# Fitting a Minibinder to Malonate Decarboxylase Holo-ACP Synthase

A tryptophan, large and aromatic, marks this site on malonate decarboxylase holo-ACP synthase from Paenibacillus. It sits on a strand, near a leucine and several loops. All structures and outcomes here are model predictions, untested by experiment.

Target: MEVNVHDLLRLKEHNQLVLAEAAPEWLRASVERAPWVVVRRAARSGPLIPVGVRGFTRGERFAAWVSAEHIAECVSPEQLAERIVWKQAVRSEQIRLFRAINELSGIYEQYRMKWGPAGSIGFELASGVQTISTTSDLDLIIRAALPLDPLLAARLHQLHKQQPIRVDVLIETPFGAVALAEYVEREPFAPVLLRTGAGPVFVRNPWSSE

Starting binder: MTEKEREMFNPLRIFAAAARRLIDAIEEIIEKGDLPSDKDLEKLEDILRQAGIVVKAMKKHRKSN

Folding the sequences together gives this model.
């Protein structure tokens, strides 16, 4: 099974996680309530998929691994983007986030971008568990196999800044992830932080390993 | 070390971490001085299950290669 960073994985059973450290007290209850984990950026671990577990509160996060055989379902950010077009907000915490996604989806689709929600809104969309709060940022990813046109990137950044909520966008390149804001706002040709499986590195070109 | 070698080595590190957790849990029970409680035994079973998952995954990986 091929999975990508930010994909949400539904576990077949709640006790199938492998941990490197002793489990925090909240972990068992959290996974029993919502047997969903997020694929995290980490060094390859052979047959084990590195995942993050979300708890009941904002600060409750825990690193784990899962075997592909224990995964019942994989939902990508792109699949969530397709789903959210048909959803109406049913909680007050969703209203501003769903409105922002609706507005931004138009331009993303106009340019045929591969995009989707991640973070708390992605988790809530996949699991159905109330996760977003009145203070949640809108976390989005854009997958760009090829360099984004600088003028398009600048336009997107401006539209994101115009939203009434904070919009955080990661550009996923073949080599890692760069924040769209940092990429647009950097001094010309200055290095930017690329988030890789082996850790962060500064690069001039996020579409190159140099 | 090649990417393939690094991948195989990573599961062994995960397994080693589970083994350390198992030893720590056993030592805690011994230090209590009493027979293990049901919760103590559940903790040990859980760690063993996790270690088993890692070994099973490594065996499947070898067969796929």
């Amino acid at each position: 099974m091929e999975v990508n960073v930010h994909d949400l994985l539904r576990l077949k059973e709640h006790n199938q996680l492998v941990l490197a450290e002793a489990a925090p007290e909240w972990l068992r209850a959290s996974v029993e309530r919502a047997p969903w984990v997020v694929v995290r950026r980490a060094a390859r671990s052979g047959p084990l998929i590195p995942v993050g577990v979300r708890g009941f509160t904002r600060g409750e996060r825990f690193a784990a691994w899962v075997s592909a055989e224990h995964i019942a379902e994989c939902v990508s950010p792109e699949q969530l983007a397709e789903r959210i077009v048909w959803k109406q907000a049913v909680r007050s915490e969703q209203i501003r986030l769903f409105r922002a996604i609706n507005e931004l989806s138009g331009i993303y689709e106009q340019y045929r971008m591969k995009w989707g929600p991640a973070g708390s809104i992605g988790f809530e969309l996949a699991s159905g568990v109330q996760t977003i709060s009145t203070t949640s940022d809108l976390d989005l990813i854009i997958r760009a196999a090829l360099p984004l046109d600088p003028l398009l990137a600048a336009r997107l950044h401006q539209l994101h800044k115009q939203q009434p909520i904070r919009v955080d966008v990661l550009i996923e390149t073949p080599f890692g992830a760069v924040a769209l804001a940092e990429y647009v706002e950097r001094e010309p040709f200055a290095p930017v932080l690329l988030r890789t499986g082996a850790g962060p590195v500064f690069v001039r070109n996020p579409w190159s390993s140099e | 070390m090649t990417e393939k070698e690094r991948e195989m080595f990573n599961p062994l590190r995960i397994f080693a971490a589970a083994a350390r957790r198992l030893i720590d849990a056993i030592e805690e029970i011994i230090e209590k001085g009493d027979l293990p409680s049901d919760k103590d035994l559940e903790k040990l079973e859980d760690i063993l299950r996790q270690a088993g998952i890692v070994v099973k995954a490594m065996k499947k990986h070898r067969k796929s290669n």

The 65-residue binder met the site with two helices. It served as the first lead, and each mutant was built on the current lead and compared with it.

## 1. E3I and Q50M

Binder E3, on helix 1, had no steady contact. Binder Q50, on helix 2, lay against target V18 and hydrogen-bonded to the L19 backbone.

With this mutant, binding was expected to fall sharply. No reliable pose emerged. Methionine lacks glutamine's hydrogen-bonding amide, a possible cause.

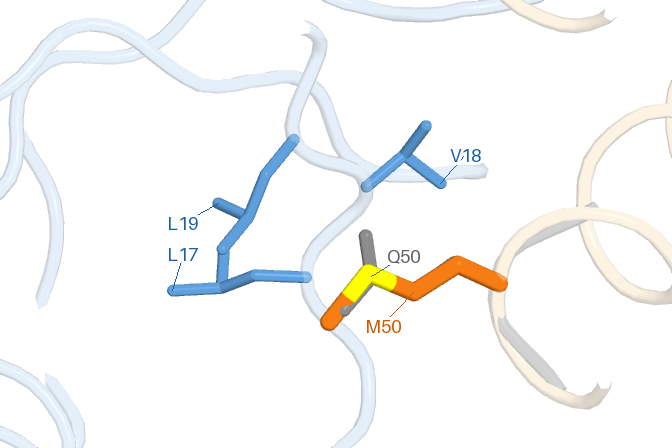
Q50M beside target L17, V18 and L19, with the old side chain gray, the new one orange and target residues blue. Only one of the repeated predictions is pictured each time, with dashes for its possible hydrogen bonds; the discussion ignores those that don't recur across predictions.

## 2. E7K and I53V

Binder E7 touched target R44 and shared a backbone hydrogen bond with G46. Binder I53 rested on target Q16, V18 and H70.

I'd call this pair a heavy loser for predicted binding. The binder could not be placed with confidence. Lysine may have repelled target R44, while valine offered less packing surface.

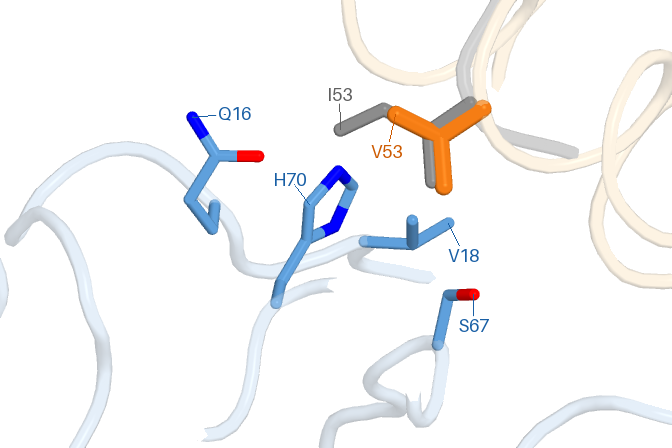
I53V beside target Q16, V18 and H70.

## 3. A17L, R21Y and R49Y

Binder A17 touched target A20, and binder R49 touched target N15. Binder R21 hydrogen-bonded to the backbone of target L19 and E21.

My read was a probable loss in predicted affinity. The pose was uncertain, but tyrosine seems a poor substitute for arginine, which can donate hydrogen bonds to several carbonyls at once.

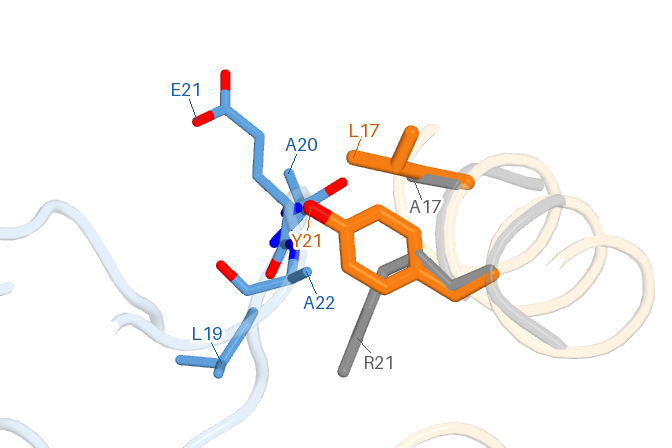
R21Y and A17L, laid onto the lead's pose, beside target L19, A20 and E21.

## 4. R21Y, I53V and K60R

Binder R21 held the target's L19–E21 loop, binder I53 covered target V18, and binder K60 formed a salt bridge with target E69.

Binding was expected to drop steeply, and no dependable pose was found. K60R preserved the charge, so suspicion fell more on the other mutations.

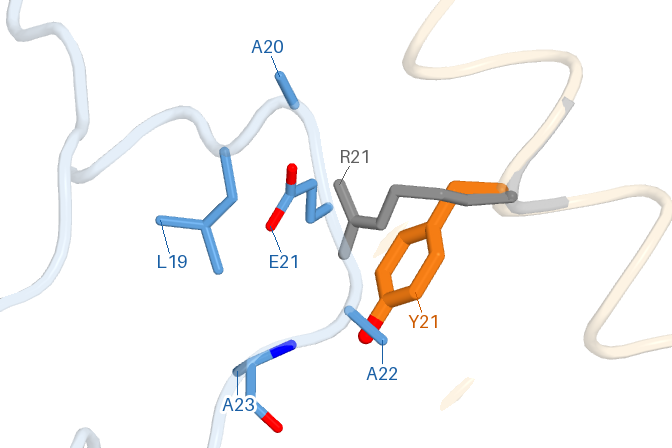
R21Y, laid onto the lead's pose, beside target L19, A20 and E21.

## 5. E7R, R21K and R49P

The original binder residues met target R44, the L19–E21 loop and N15, respectively.

I'd count this mutant a major loser in predicted binding. It had no convincing pose. Arginine beside target R44 risked repulsion, and proline could have distorted helix 2.

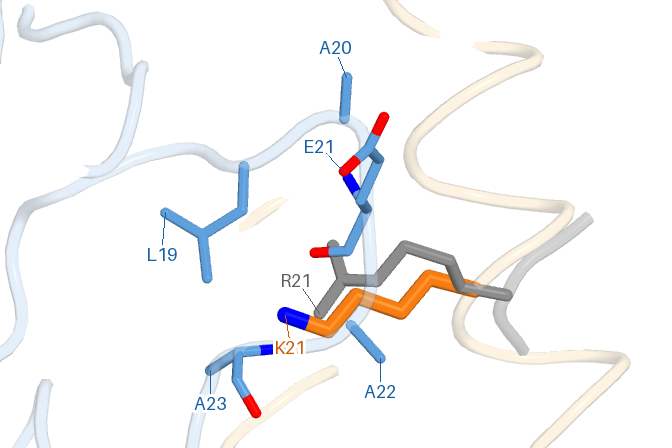
R21K, laid onto the lead's pose, beside target L19, A20 and E21.

## 6. A18V and K60A

Binder A18, on helix 1, had no steady contact, while binder K60 paired with target E69.

My read was a large gain in predicted affinity, and this mutant became the current lead. The new valine only grazed target V18 and L19, and A60 gave up the salt bridge. Binder R21 gained packing with target L19, and binder A57 with target L48. The helices may have seated more snugly, though neither mutation could be credited alone.

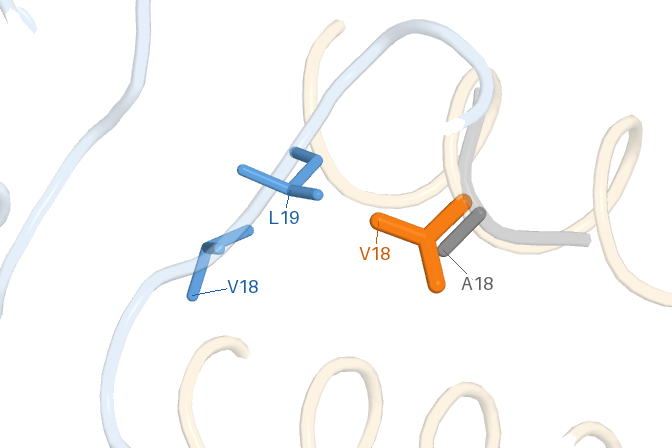
Binder mutation A18V beside target V18 and L19.

## 7. I14V, I53T and A57N

Binder I14 lay against target L48 and W65, binder I53 against target Q16, V18 and H70, and binder A57 against target P47 and L48.

Binding was expected to decrease greatly. Binder N57 added a hydrogen bond to target S67, but binder V14 lost L48 and T53 lost Q16. Helix 1 also lost its salt bridges and hydrogen bond to target R44. One new polar bond apparently could not offset a looser fit.

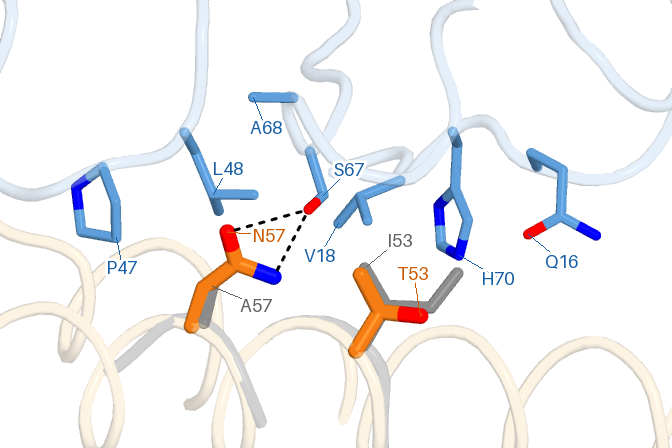
I53T and A57N beside target V18, P47, L48, S67 and H70.

## 8. E7T, N10R and R49D

In the current lead, binder E7 formed a salt bridge with target R44, and binder N10 hydrogen-bonded to that arginine's backbone. Binder R49 touched target N15.

I'd call this set a loser by a wide margin for predicted binding. No trustworthy pose resulted. Removing an acid and adding a base near target R44 plausibly spoiled the charge match.

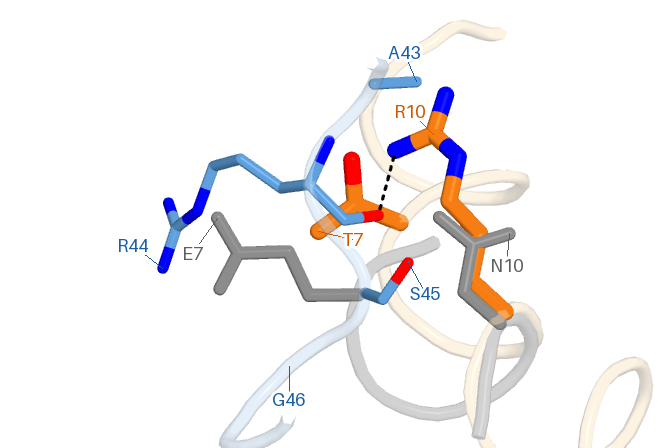
N10R and E7T beside target R44, S45 and G46.

## 9. E7S, R49I and I53L

Binder E7 paired with target R44, binder R49 touched target N15, and binder I53 covered target Q16, V18 and H70.

My read was a severe loss in predicted affinity. The binder's placement was unresolved. Serine's missing charge and leucine's different branching were both possible causes.

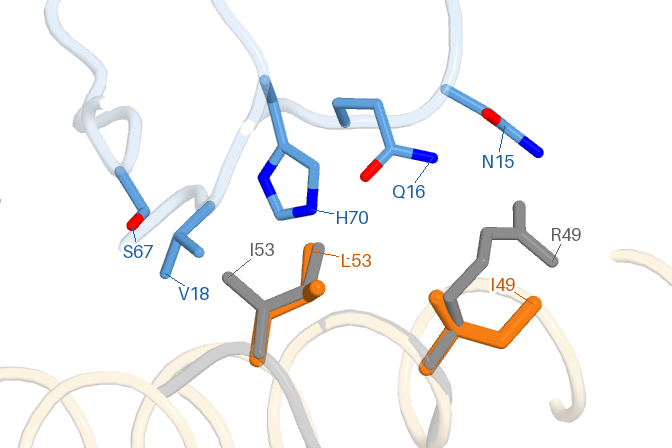
I53L and R49I beside target N15, Q16, V18 and H70.

## 10. P11M, D24A and K63R

Binder P11, within helix 1, rested on target S45 and P47. Binder D24 and K63 had no steady contacts.

Binding was expected to rise greatly, and this mutant became the current lead, retaining A18V and K60A. Binder M11 kept proline's partners and also reached target L48, while A24 and R63 stayed off the interface. Binder E7 gained target S45, and binder R49 left target N15. Methionine probably extended the hydrophobic contact, and replacing proline may have steadied the helix, but the mutations were never separated.

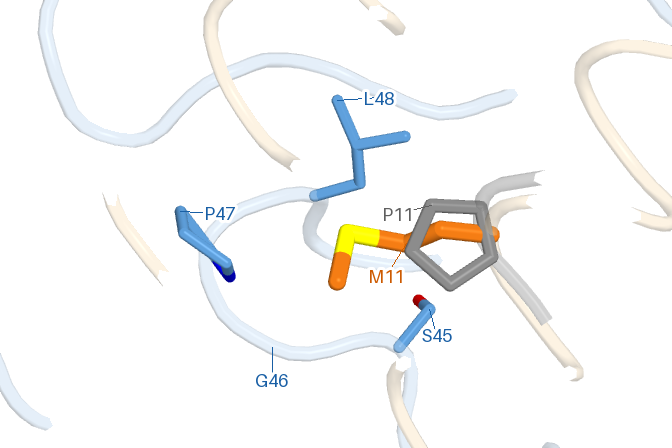
P11M beside target S45, P47 and L48.

## 11. E7Q, I14K and I53V

Binder E7 paired with target R44, while binder I14 and I53 covered the patch containing target L48, W65 and V18.

I'd rate this mutant a heavy loser for predicted binding. It yielded no credible pose. Burying lysine's charge against leucine and tryptophan would likely be costly.

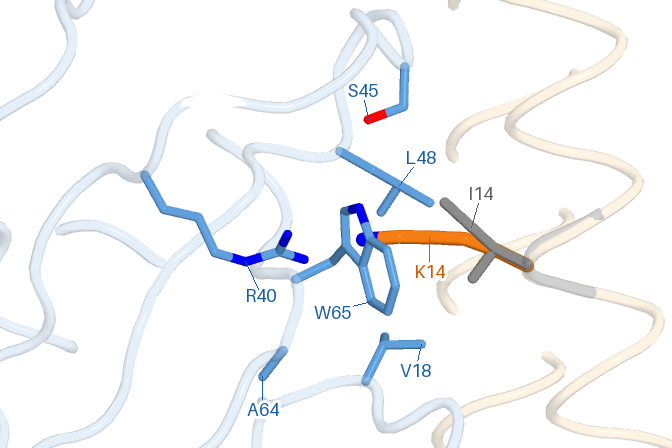
I14K, laid onto the lead's pose, beside target V18, L48 and W65.

## 12. I14H and Q50A

Binder I14 contacted target L48 and W65. Binder Q50 touched target L17 and V18 and hydrogen-bonded to the L19 backbone.

My read was a large loss in predicted affinity. The binder moved to a different pose, with H14 on target P191 and F202, and A50 on target V201 and F202. Changing a hydrophobic anchor and a polar one together may have left too little to hold the original site.

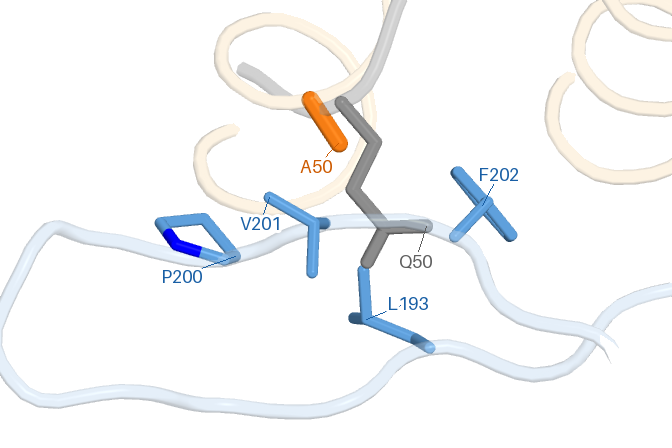
Q50A, with the old binder laid onto the new pose, beside target V201 and F202.

## 13. E7N and I14A

Binder E7 lay along target R44, S45 and G46, forming a salt bridge with the arginine. Binder I14 spanned target L48 and W65.

Binding was expected to decrease. Binder N7 kept the loop contacts without the salt bridge, and A14 touched only target W65. Lost charge and lost bulk could each have contributed.

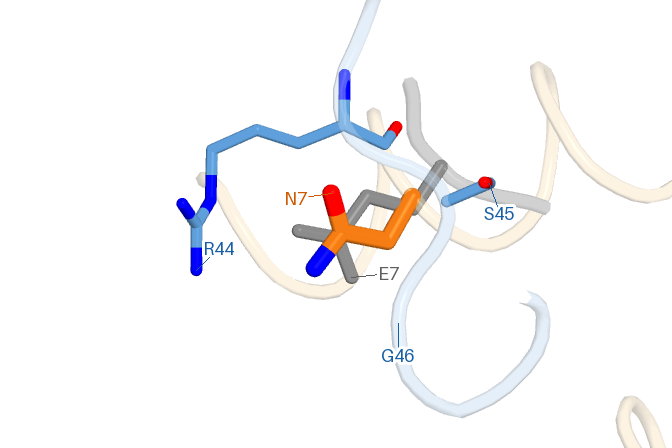
E7N beside target R44, S45 and G46.

## 14. E7Y and R21I

Binder E7 paired with target R44, and binder R21 hydrogen-bonded to the backbone of target L19 and E21.

I'd call this pair a major loser for predicted binding. Both new side chains still lay against their loops, but those polar bonds vanished, as did binder E3's salt bridge to target R44. Packing alone seemed insufficient at these loops.

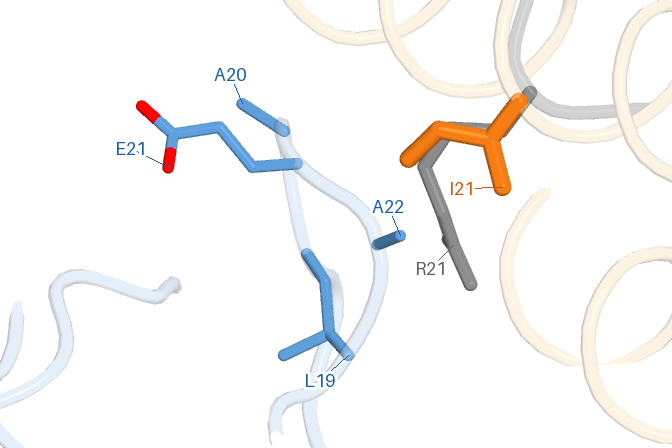
R21I beside target L19, A20 and E21.

## 15. A17E, R21K and I53L

Binder A17 touched target A20, binder R21 gripped the target's L19–E21 loop, and binder I53 met target Q16, V18 and H70.

My read was a steep loss in predicted affinity. Binder E17 only brushed target A20, K21 kept the hydrogen bond to target L19 but not E21, and L53 lost target H70. Binder I14 also slipped off target L48. Even conservative substitutions appeared to miss the required geometry.

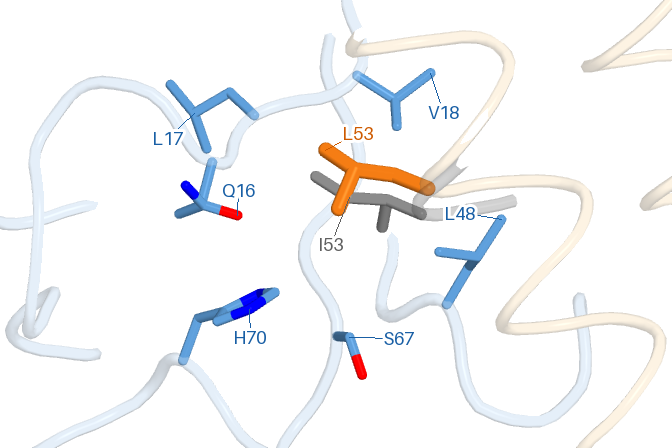
I53L beside target Q16, V18 and H70.

## 16. I14V, R21I and I53N

Binder I14 and I53 covered the target's hydrophobic patch, while binder R21 bonded to the neighboring loop backbone.

Binding was expected to weaken. Binder V14 retained target L48 and W65, but I21 made no backbone hydrogen bonds. Binder N53 hydrogen-bonded to target Q16 while losing V18, and binder K56 lost its salt bridge to target E69. The new bond apparently did not repay these losses.

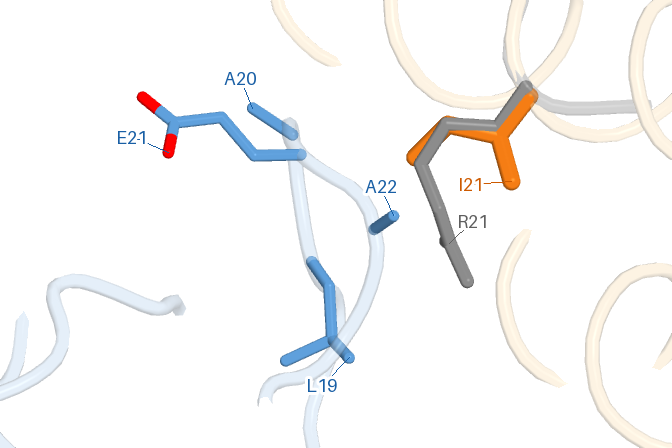
R21I beside target L19, A20 and E21.

## What the target wants

The best design was mutant 10, carrying P11M, A18V, D24A, K60A and K63R. It was predicted to bind far better than the start, with a confidently modelled interface.

Final binder: MTEKEREMFNMLRIFAAVARRLIAAIEEIIEKGDLPSDKDLEKLEDILRQAGIVVKAMKAHRRSN

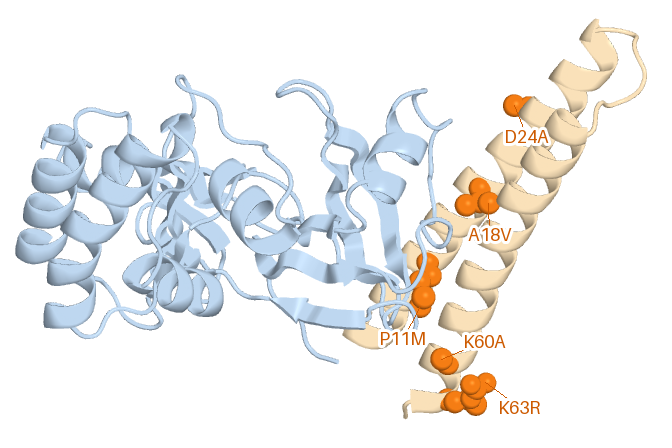
The final complex, with the target pale blue, the binder pale orange and side chains differing from the start as orange spheres.

The predictions favor a hydrophobic center on the binder: M11, I14, I53, V54 and A57, covering target V18, P47, L48 and W65. Every mutant that replaced either isoleucine fared worse.

Around that center, they favor specific polar partners. Binder E3 and E7 supplied negative charge for target R44, and binder N10 bonded to its backbone. Binder R21 and Q50 hydrogen-bonded to the backbone of the target's L19–E21 loop. Binder K56 paired with target E69, whereas the salt bridge from binder K60 appeared dispensable.

They argue against removing the acid at binder position 7, replacing the arginine at 21, or putting smaller or polar side chains at 14 and 53. Because every mutant combined mutations, these preferences are inferences from recurring patterns.